The target is the ribosomal-protein-alanine acetyltransferase RimI from Thermosynechococcus: MGQLELRRPTIKDLDSIVQLDQVCLGGFWSHQGYARELENSHHTLLVVATLDQVWGCGVSWGIADELHLVLLMVHPQCRRQGLAGLLLCRLLQLGHQGGDRQWATLEVRASNEAAQRLYQHFGFELVGRRPHYYDNPPEDALILWRNHLNTPETGQELQQHWQHWRSRVEAQGWSLSDCT

The starting design is a 94-residue minibinder: SSEEDRRRARELYAPLEEATARLKVRVQAFLARYPGSNSPAARQGRRLLRSLEEIESALDSLGLAPARMLDTVEFLVRIFNKHMEQIDELIRAN

Structure prediction before any mutation:
């Protein structure tokens, strides 16, 4: 394990992010799509990366009183090391900071029990299901919401989560730099 | 199905994009009547304008992401309709 950065990407990262997207999602966005996310002041794009590769990526959108967690992907070779929890925690903290976002929402494959447990630990609850939302293979989406994102209590909770997930990532042998 | 979802998202997308642009113009005109104001009405107008800009940003990204966005488009329609009602009341009352 080497040095790992949690940071906002630059244009130089886009090829690696697109490769990660191909592996994890089968091509959710193109290079142009991620370039648009990078330039958008209402959107947040975060990566966990080594010098030569992006290993995880998360995207959120602020819309009115909601924070939408649009995607969260971690390279298969780095799963179960806490990278998803680290990305998710930071995205929620950034959404919390402005005080404007009461809710966070996301979609997840019905079969992805590990991600569902992660979201439940962050206080997300099942509120809906969308049949055949995903392709390759066809699968339902579960719709999850989290309330109270904008309270001081949630800010304290997220700081505790941050310490936990940072420790978990470092326990895998990563030297983590938080550049957000 | 995902094909049905994409078709419905496309059907909602263009009308929402156009309506959002028109509603944004209305809020901008309202705010232009109160330059520099920090009244409750002016603050609400600025929050509504920011939210319309956020809807526009999401629509721009949806135009570049061809699949699995119906839930997001339906959410944006819901938020737009709520804001239209709030903006109508804001302008009428002020």
């Amino acid at each position: 394990m080497g040095q790992l950065e949690l940071r906002r990407p630059t244009i130089k990262d886009l090829d690696s992010i697109v490769q990660l997207d191909q592996v994890c999602l089968g091509g959710f966005w193109s290079h142009q799509g991620y370039a648009r996310e990078l330039e958008n002041s209402h959107h947040t794009l975060l990566v966990v990366a080594t010098l030569d590769q992006v290993w995880g990526c998360g995207v959120s959108w602020g819309i009115a009183d909601e924070l939408h967690l649009v995607l969260l992907m971690v390279h298969p070779q780095c799963r179960r090391q806490g990278l998803a929890g680290l990305l998710l925690c930071r995205l929620l903290q950034l959404g919390h900071q402005g005080g404007d976002r009461q809710w966070a929402t996301l979609e997840v494959r019905a079969s992805n029990e590990a991600a569902q447990r992660l979201y439940q630990h962050f206080g997300f609850e099942l509120v809906g299901r969308r049949p055949h939302y995903y392709d390759n293979p066809p699968e339902d989406a579960l719709i999850l919401w989290r309330n109270h994102l904008n309270t001081p209590e949630t800010g304290q909770e997220l700081q505790q989560h941050w310490q936990h997930w940072r420790s978990r990532v470092e326990a895998q042998g990563w030297s983590l730099s938080d550049c957000t | 199905s995902s094909e049905e979802d994409r078709r419905r998202a496309r059907e909602l997308y263009a009308p929402l994009e156009e309506a959002t642009a028109r509603l944004k113009v209305r809020v901008q005109a309202f705010l232009a009547r109160y330059p520099g104001s920090n009244s409750p009405a002016a603050r609400q107008g600025r929050r509504l304008l920011r939210s319309l800009e956020e809807i526009e940003s999401a629509l721009d990204s949806l135009g570049l992401a061809p699949a699995r966005m119906l839930d997001t488009v339906e959410f944006l329609v819901r938020i737009f309709n709520k804001h239209m009602e709030q903006i109508d009341e804001l302008i009428r009352a002020n």

In the starting model, the binder's second and third helices and their connecting loop cover a strand bearing RimI's Trp61 and Ile63. Around this patch lie the target's aromatic loop residues Phe28, Trp29 and Tyr133, and charged ones including Glu66, Arg101 and Arg130. All structures and binding effects here are computed rather than measured in a laboratory. Each variant is built on and compared with the current lead, initially the starting design.

What happens to binding of RimI when the binder carries Ala58→Leu and Leu62→Ala?

Prediction: Binding probably deteriorates sharply. In the lead, Ala58 in the second helix and Leu62 in the loop both rest against RimI's Trp61. The variant cannot be placed reliably on the target, so its contacts are unknown. Redistributing bulk around the tryptophan may spoil the fit, but neither change can be blamed alone. Both are dropped.

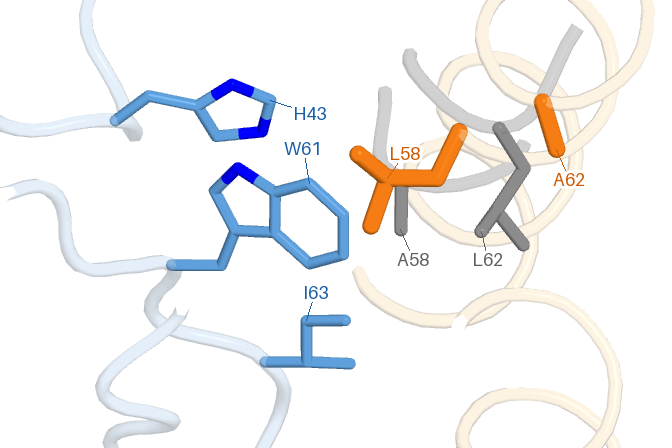
Ala58→Leu and Leu62→Ala, with old side chains in gray, new ones in orange, and RimI's His43, Trp61 and Ile63 in blue. These views use one predicted model apiece and draw its polar contacts as dashes; only those that persist from model to model count as bonds in the text.

Is the Phe75→Tyr variant a weaker or stronger partner for RimI?

Prediction: Apparently neither. Either ring at this third-helix position lies against the target's Ile63 and Glu66. Tyrosine also reaches RimI's His68 and hydrogen-bonds to Glu66, while binder Leu62 slips off target Trp61. The added bond brings no evident net benefit, and phenylalanine stays.

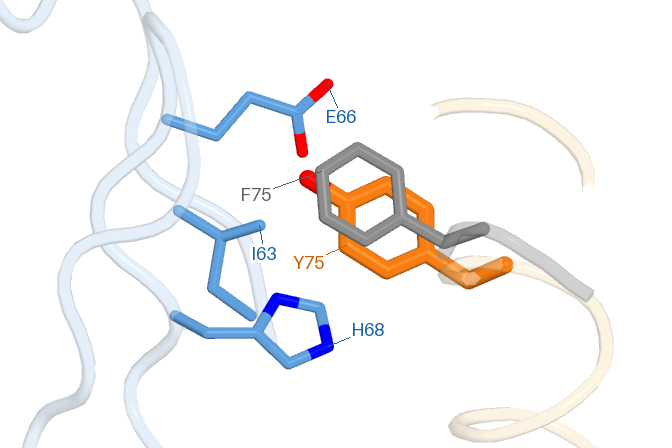
Phe75→Tyr beside RimI's Ile63, Glu66 and His68.

In the binder's second helix, how does Glu54→Ala look for binding?

Prediction: Poor; binding deteriorates. The glutamate forms a salt bridge with RimI's Arg101 and a hydrogen bond to the backbone of its Ala64. Alanine still touches the target's His42 and Ile63 but can make neither polar interaction, which likely explains the decline. The lead keeps Glu54.

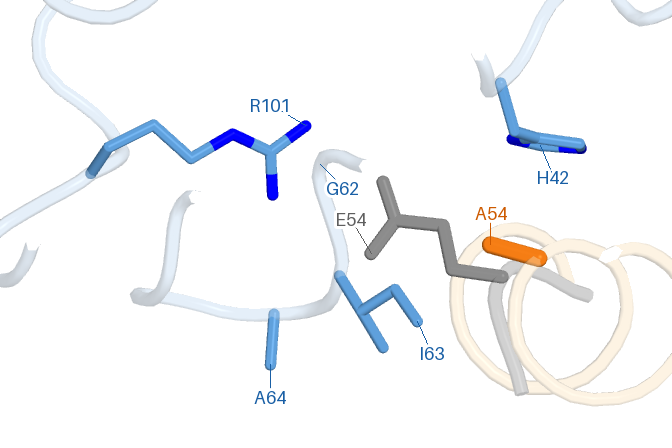
Glu54→Ala with RimI's His42, Ile63, Ala64 and Arg101.

In what direction, if any, would Ser2→His move binding to RimI?

Prediction: No direction; it stays about level. Ser2, in the binder's first helix, hydrogen-bonds to the target's Asp135. Histidine preserves that link and adds one to the backbone of RimI's His132, while binder Met69 loses contact with target Phe28. Bonds so near a chain end may be worth little, and the change is set aside.

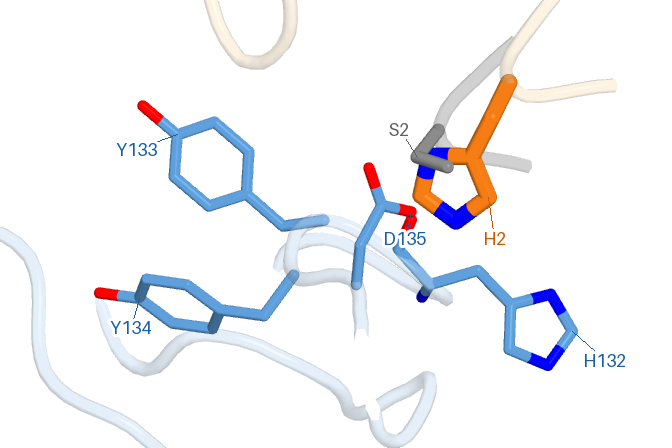
Ser2→His near RimI's His132 and Asp135.

Weaker or stronger: the binder with Arg68→Gly?

Prediction: Neither. Arg68, early in the third helix, hydrogen-bonds through its backbone to RimI's Tyr133, whereas glycine only grazes that residue. The long, charged side chain seems to contribute little in this pose. The lead is unchanged.

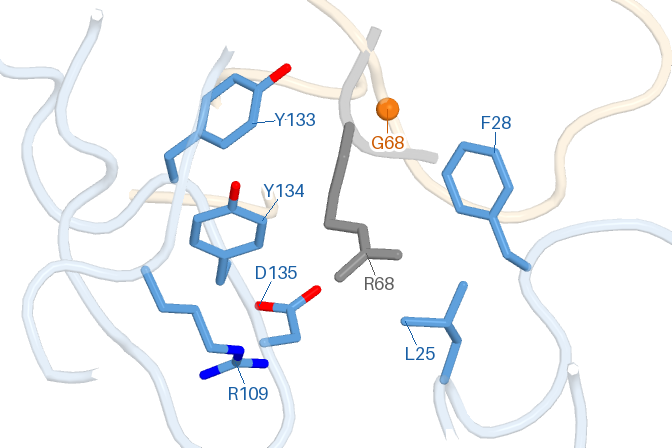
Arg68→Gly with RimI's Phe28, Tyr133 and Tyr134.

What happens to binding when the binder carries Glu54→Tyr?

Prediction: Binding probably falls steeply. No dependable arrangement of the complex emerges, so there are no new contacts to inspect. A bulky, neutral ring cannot reproduce glutamate's salt bridge with RimI's Arg101, and may not fit beside the target's Gly62 and Ile63. Glutamate stays.

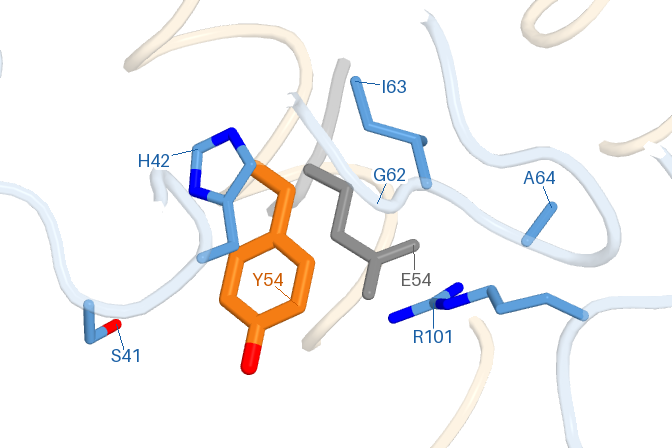
Glu54→Tyr among RimI's His42, Gly62, Ile63 and Arg101.

Is the Arg68→Gln variant a weaker or stronger partner for the target?

Prediction: Apparently neither. Glutamine retains the backbone hydrogen bond to RimI's Tyr133 and settles against both that residue and the target's Phe28. Together with the glycine result, this suggests a tolerant position where positive charge is optional. The lead retains arginine.

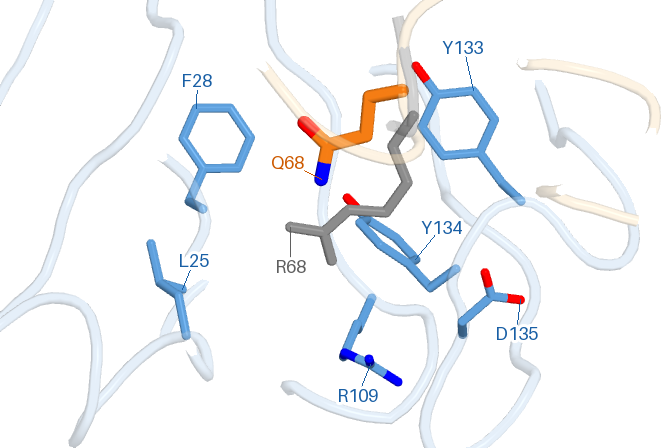
Arg68→Gln with RimI's Phe28, Tyr133 and Tyr134.

In the binder's connecting loop, how does Gly63→Pro look for binding?

Prediction: Promising; binding improves. Glycine has no lasting contact with the target, whereas proline leans on RimI's Phe28. The pose shifts, and the backbones of binder Asp60, Ser61 and Leu64 gain hydrogen bonds to the target's Arg36, Trp29 and Phe28, respectively. Some contacts go, including binder Ser2's bond to target Asp135.

Proline restricts backbone motion, so it plausibly holds the loop in a useful shape while offering a nonpolar surface to the aromatic ring. This variant becomes the current lead.

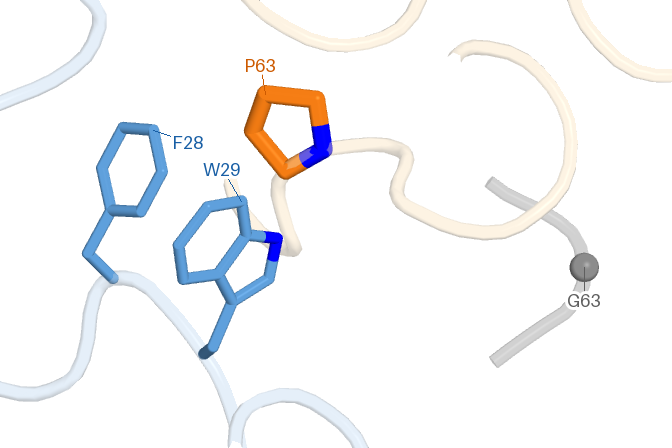
Gly63→Pro beside RimI's Phe28 and Trp29, with the old binder laid onto the new pose.

In what direction, if any, would Glu54→Asp move binding?

Prediction: Downward, and by a long way. Aspartate has the same charge but is one carbon shorter. It touches RimI's His42 and misses both the salt bridge to the target's Arg101 and the bond to its Ala64 backbone. With alanine and tyrosine also faring poorly, the position appears to need reach and charge together. The change is rejected.

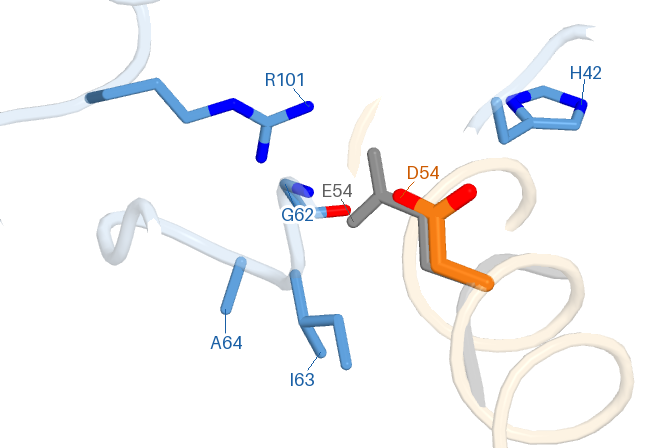
Glu54→Asp with RimI's His42, Ala64 and Arg101.

Weaker or stronger: the binder with Pro63→Leu and Leu64→Asp?

Prediction: Weaker. Leucine at 63 fails to maintain proline's contact with RimI's Phe28. Aspartate at 64 gives up packing against the target's Phe28 and Trp29, along with the backbone bond to Phe28. The backbone bonds from binder Asp60 and Ser61 also vanish. The loop seems to lose its seating, though this pair does not reveal each change's share. Neither is kept.

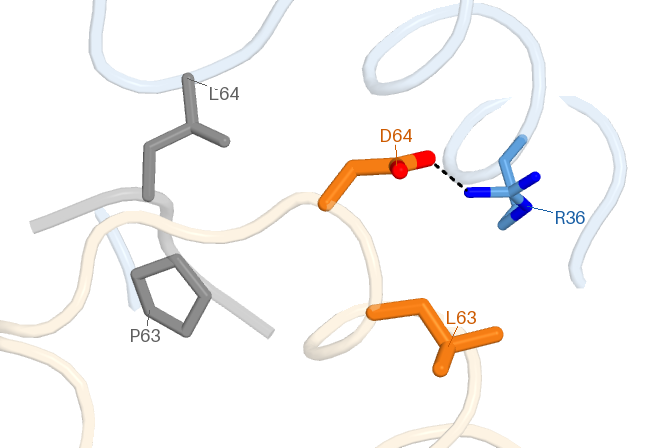
Pro63→Leu and Leu64→Asp near RimI's Arg36, with the old binder laid onto the new pose.

What happens to binding of RimI when the binder carries Phe75→Asp?

Prediction: Binding probably improves. The ring's packing against the target's Ile63, Glu66 and His68 gives way to a salt bridge with its Arg130. Nearby, binder Arg78 pairs with target Glu66 and no longer sits close to the like-charged Arg130. Binder Ile79 also meets that glutamate, and binder Asp71 bonds to target Tyr133.

Better charge matching along the third helix, which neutral tyrosine could not supply, seems to outweigh both the lost packing and aspartate's closeness to RimI's acidic Glu107. Asp75 joins Pro63 in the current lead.

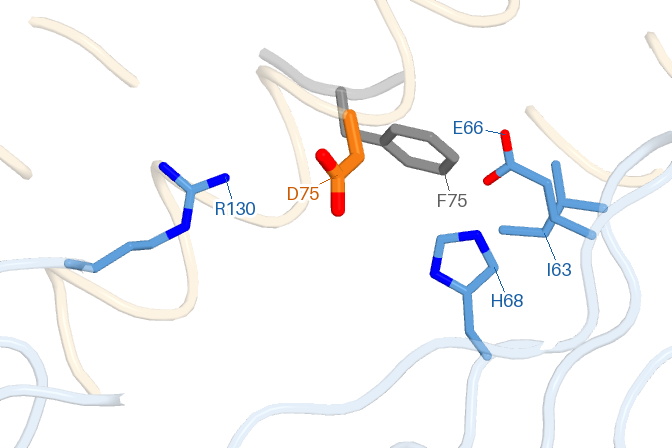
Phe75→Asp with RimI's Ile63, Glu66, His68 and Arg130.

Is the variant with Leu64→Asp and Asp71→Ala a weaker or stronger partner?

Prediction: Apparently neither. In the loop, aspartate loses leucine's hold on RimI's Phe28 and Trp29 and merely skims the surface. In the third helix, Ala71 still lies against the target's Arg130 and Tyr133. It surrenders the polar bonds to both but removes a negative charge near RimI's Glu107. The two changes may each matter little, or they may cancel. The lead stands.

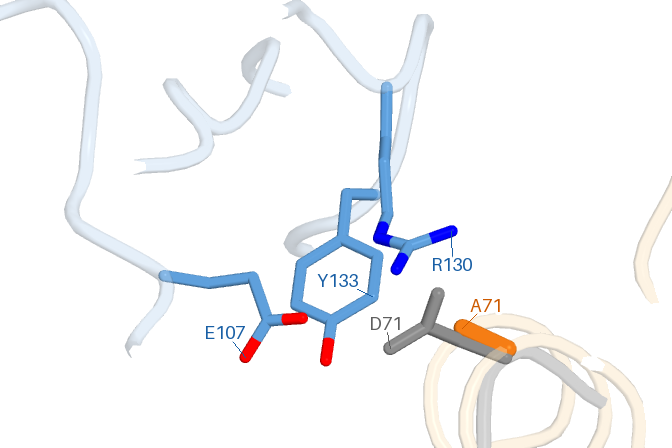
Asp71→Ala beside RimI's Glu107, Arg130 and Tyr133.

Back in the second helix, how does Ser57→Ala look for binding?

Prediction: Unremarkable, with binding essentially unchanged. Both small side chains nestle against RimI's His42 and His43, so the hydroxyl appears dispensable. Serine remains in the lead.

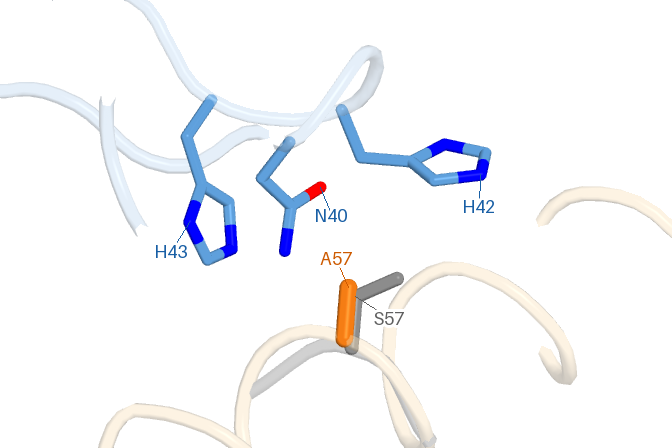
Ser57→Ala with RimI's Asn40, His42 and His43.

In what direction, if any, would Ala58→Leu alone move binding?

Prediction: Sharply downward. Leucine keeps alanine's contact with RimI's Trp61 and also reaches its Ile63. However, binder Ser61 loses its interactions with the target's Trp29 and Trp61, and binder Pro63 leaves target Phe28. The larger side chain probably acts as a wedge that displaces the loop, which would also fit the earlier variant containing Leu58. Alanine is retained.

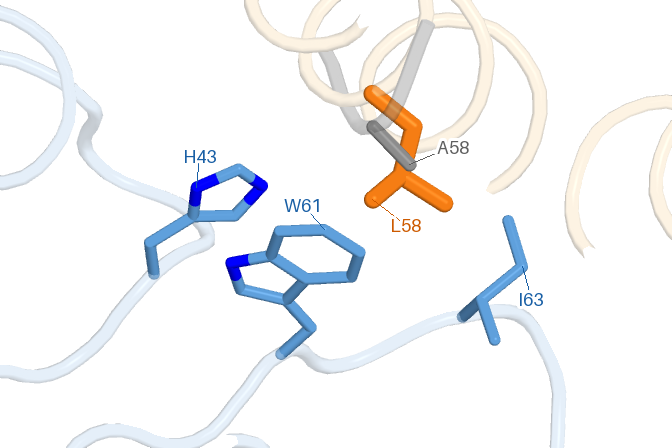
Ala58→Leu beside RimI's His43, Trp61 and Ile63.

Weaker or stronger: the binder with Asp60→Phe and Arg78→His?

Prediction: Much weaker. At the end of the second helix, phenylalanine lies against RimI's Arg36, but the backbone hydrogen bond to that residue is gone. In the third helix, histidine loses arginine's salt bridge to target Glu66 and finds no stable partner. Binder Lys82 also parts from target Asp65. A shorter, mostly neutral histidine may unravel the charge network, but its effect cannot be separated from phenylalanine's. Both changes are discarded.

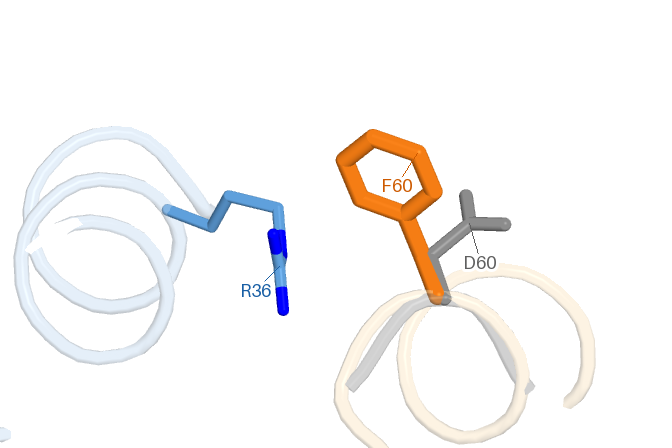
Asp60→Phe next to RimI's Arg36.

What happens to binding when the binder carries Asp71→Ala and His83→Val?

Prediction: Binding probably improves. Ala71 again preserves packing against RimI's Arg130 and Tyr133 while shedding its polar bonds and the charge near the target's Glu107. Farther along the third helix, valine only brushes RimI's Ala64, where histidine makes fuller contact, and binder Lys82 gains a salt bridge to target Glu66.

Reduced repulsion and the new charge pair could both help. Neither change is tested alone, so the credit belongs to the pair, and both enter the current lead.

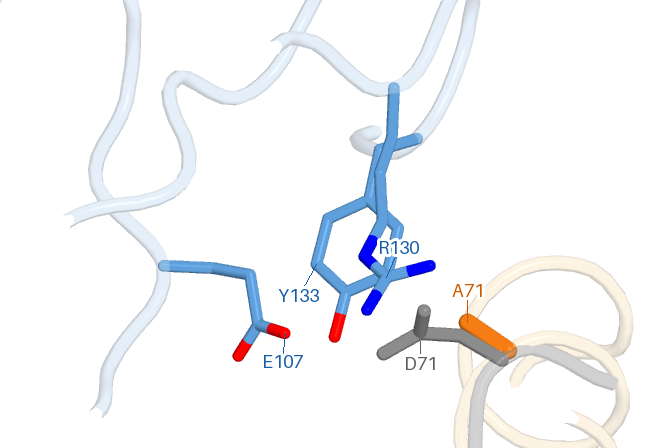
Asp71→Ala with RimI's Glu107, Arg130 and Tyr133.

Is the variant with Ala71→Gly and Thr72→Val a weaker or stronger partner?

Prediction: Apparently neither. Glycine relinquishes most of the contact with RimI's Arg130 and Tyr133, while the neighboring valine meets the target's Trp61 more fully than threonine does. Binder Glu74 also gains a salt bridge to target Arg130. Gains and losses may balance, and the changes are not carried forward.

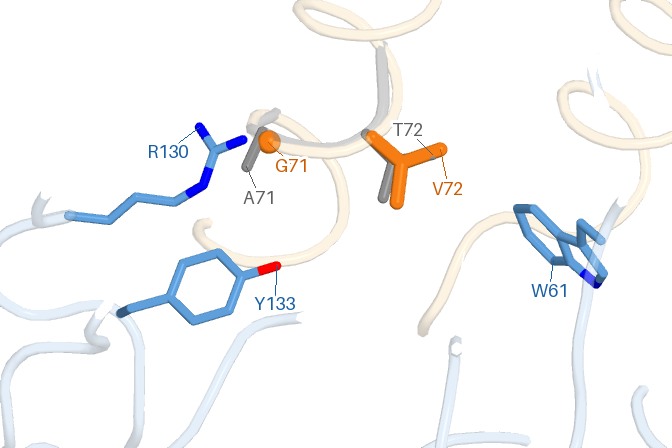
Ala71→Gly and Thr72→Val with RimI's Trp61, Arg130 and Tyr133.

The best design overall combines Gly63→Pro, Asp71→Ala, Phe75→Asp and His83→Val. Its interface is modelled with confidence, and it is predicted to bind far better than the start.

Its sequence is: SSEEDRRRARELYAPLEEATARLKVRVQAFLARYPGSNSPAARQGRRLLRSLEEIESALDSLPLAPARMLATVEDLVRIFNKVMEQIDELIRAN

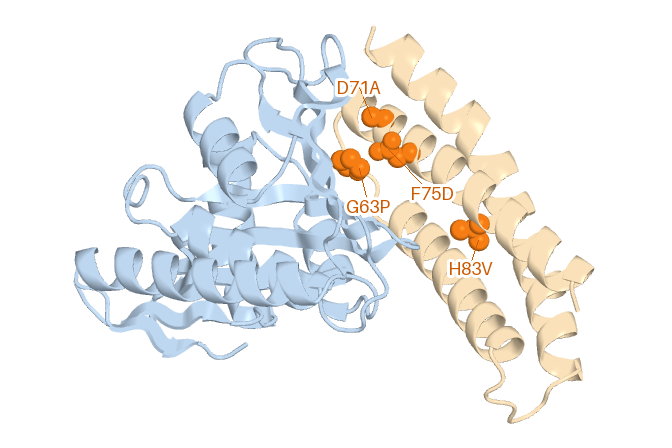
The whole final complex, with RimI in pale blue, the binder in pale orange, and side chains that differ from the start as orange spheres.

Against RimI, the predictions favor a second helix with glutamate at 54, long enough to reach the target's Arg101 and Ala64 backbone, and a small residue such as alanine at 58 against its Trp61. In the binder's loop they favor proline at 63 beside RimI's Phe28, accompanied by backbone hydrogen bonds from binder positions 60, 61 and 64.

Along the third helix, they favor complementary charges: Asp75 facing the target's Arg130, and Arg78 and Lys82 facing its acidic Asp65 and Glu66 patch. Alanine at 71 and valine at 83 are favored in combination, while binder positions 2, 57 and 68 tolerate the substitutions tried.

The changes to avoid, by these predictions, are shortening or neutralizing Glu54, adding bulk at 58, replacing Pro63 and Leu64 together, and combining Phe60 with His78. An added contact appears worthwhile only when the loop stays seated and the key charge pairs stay within reach.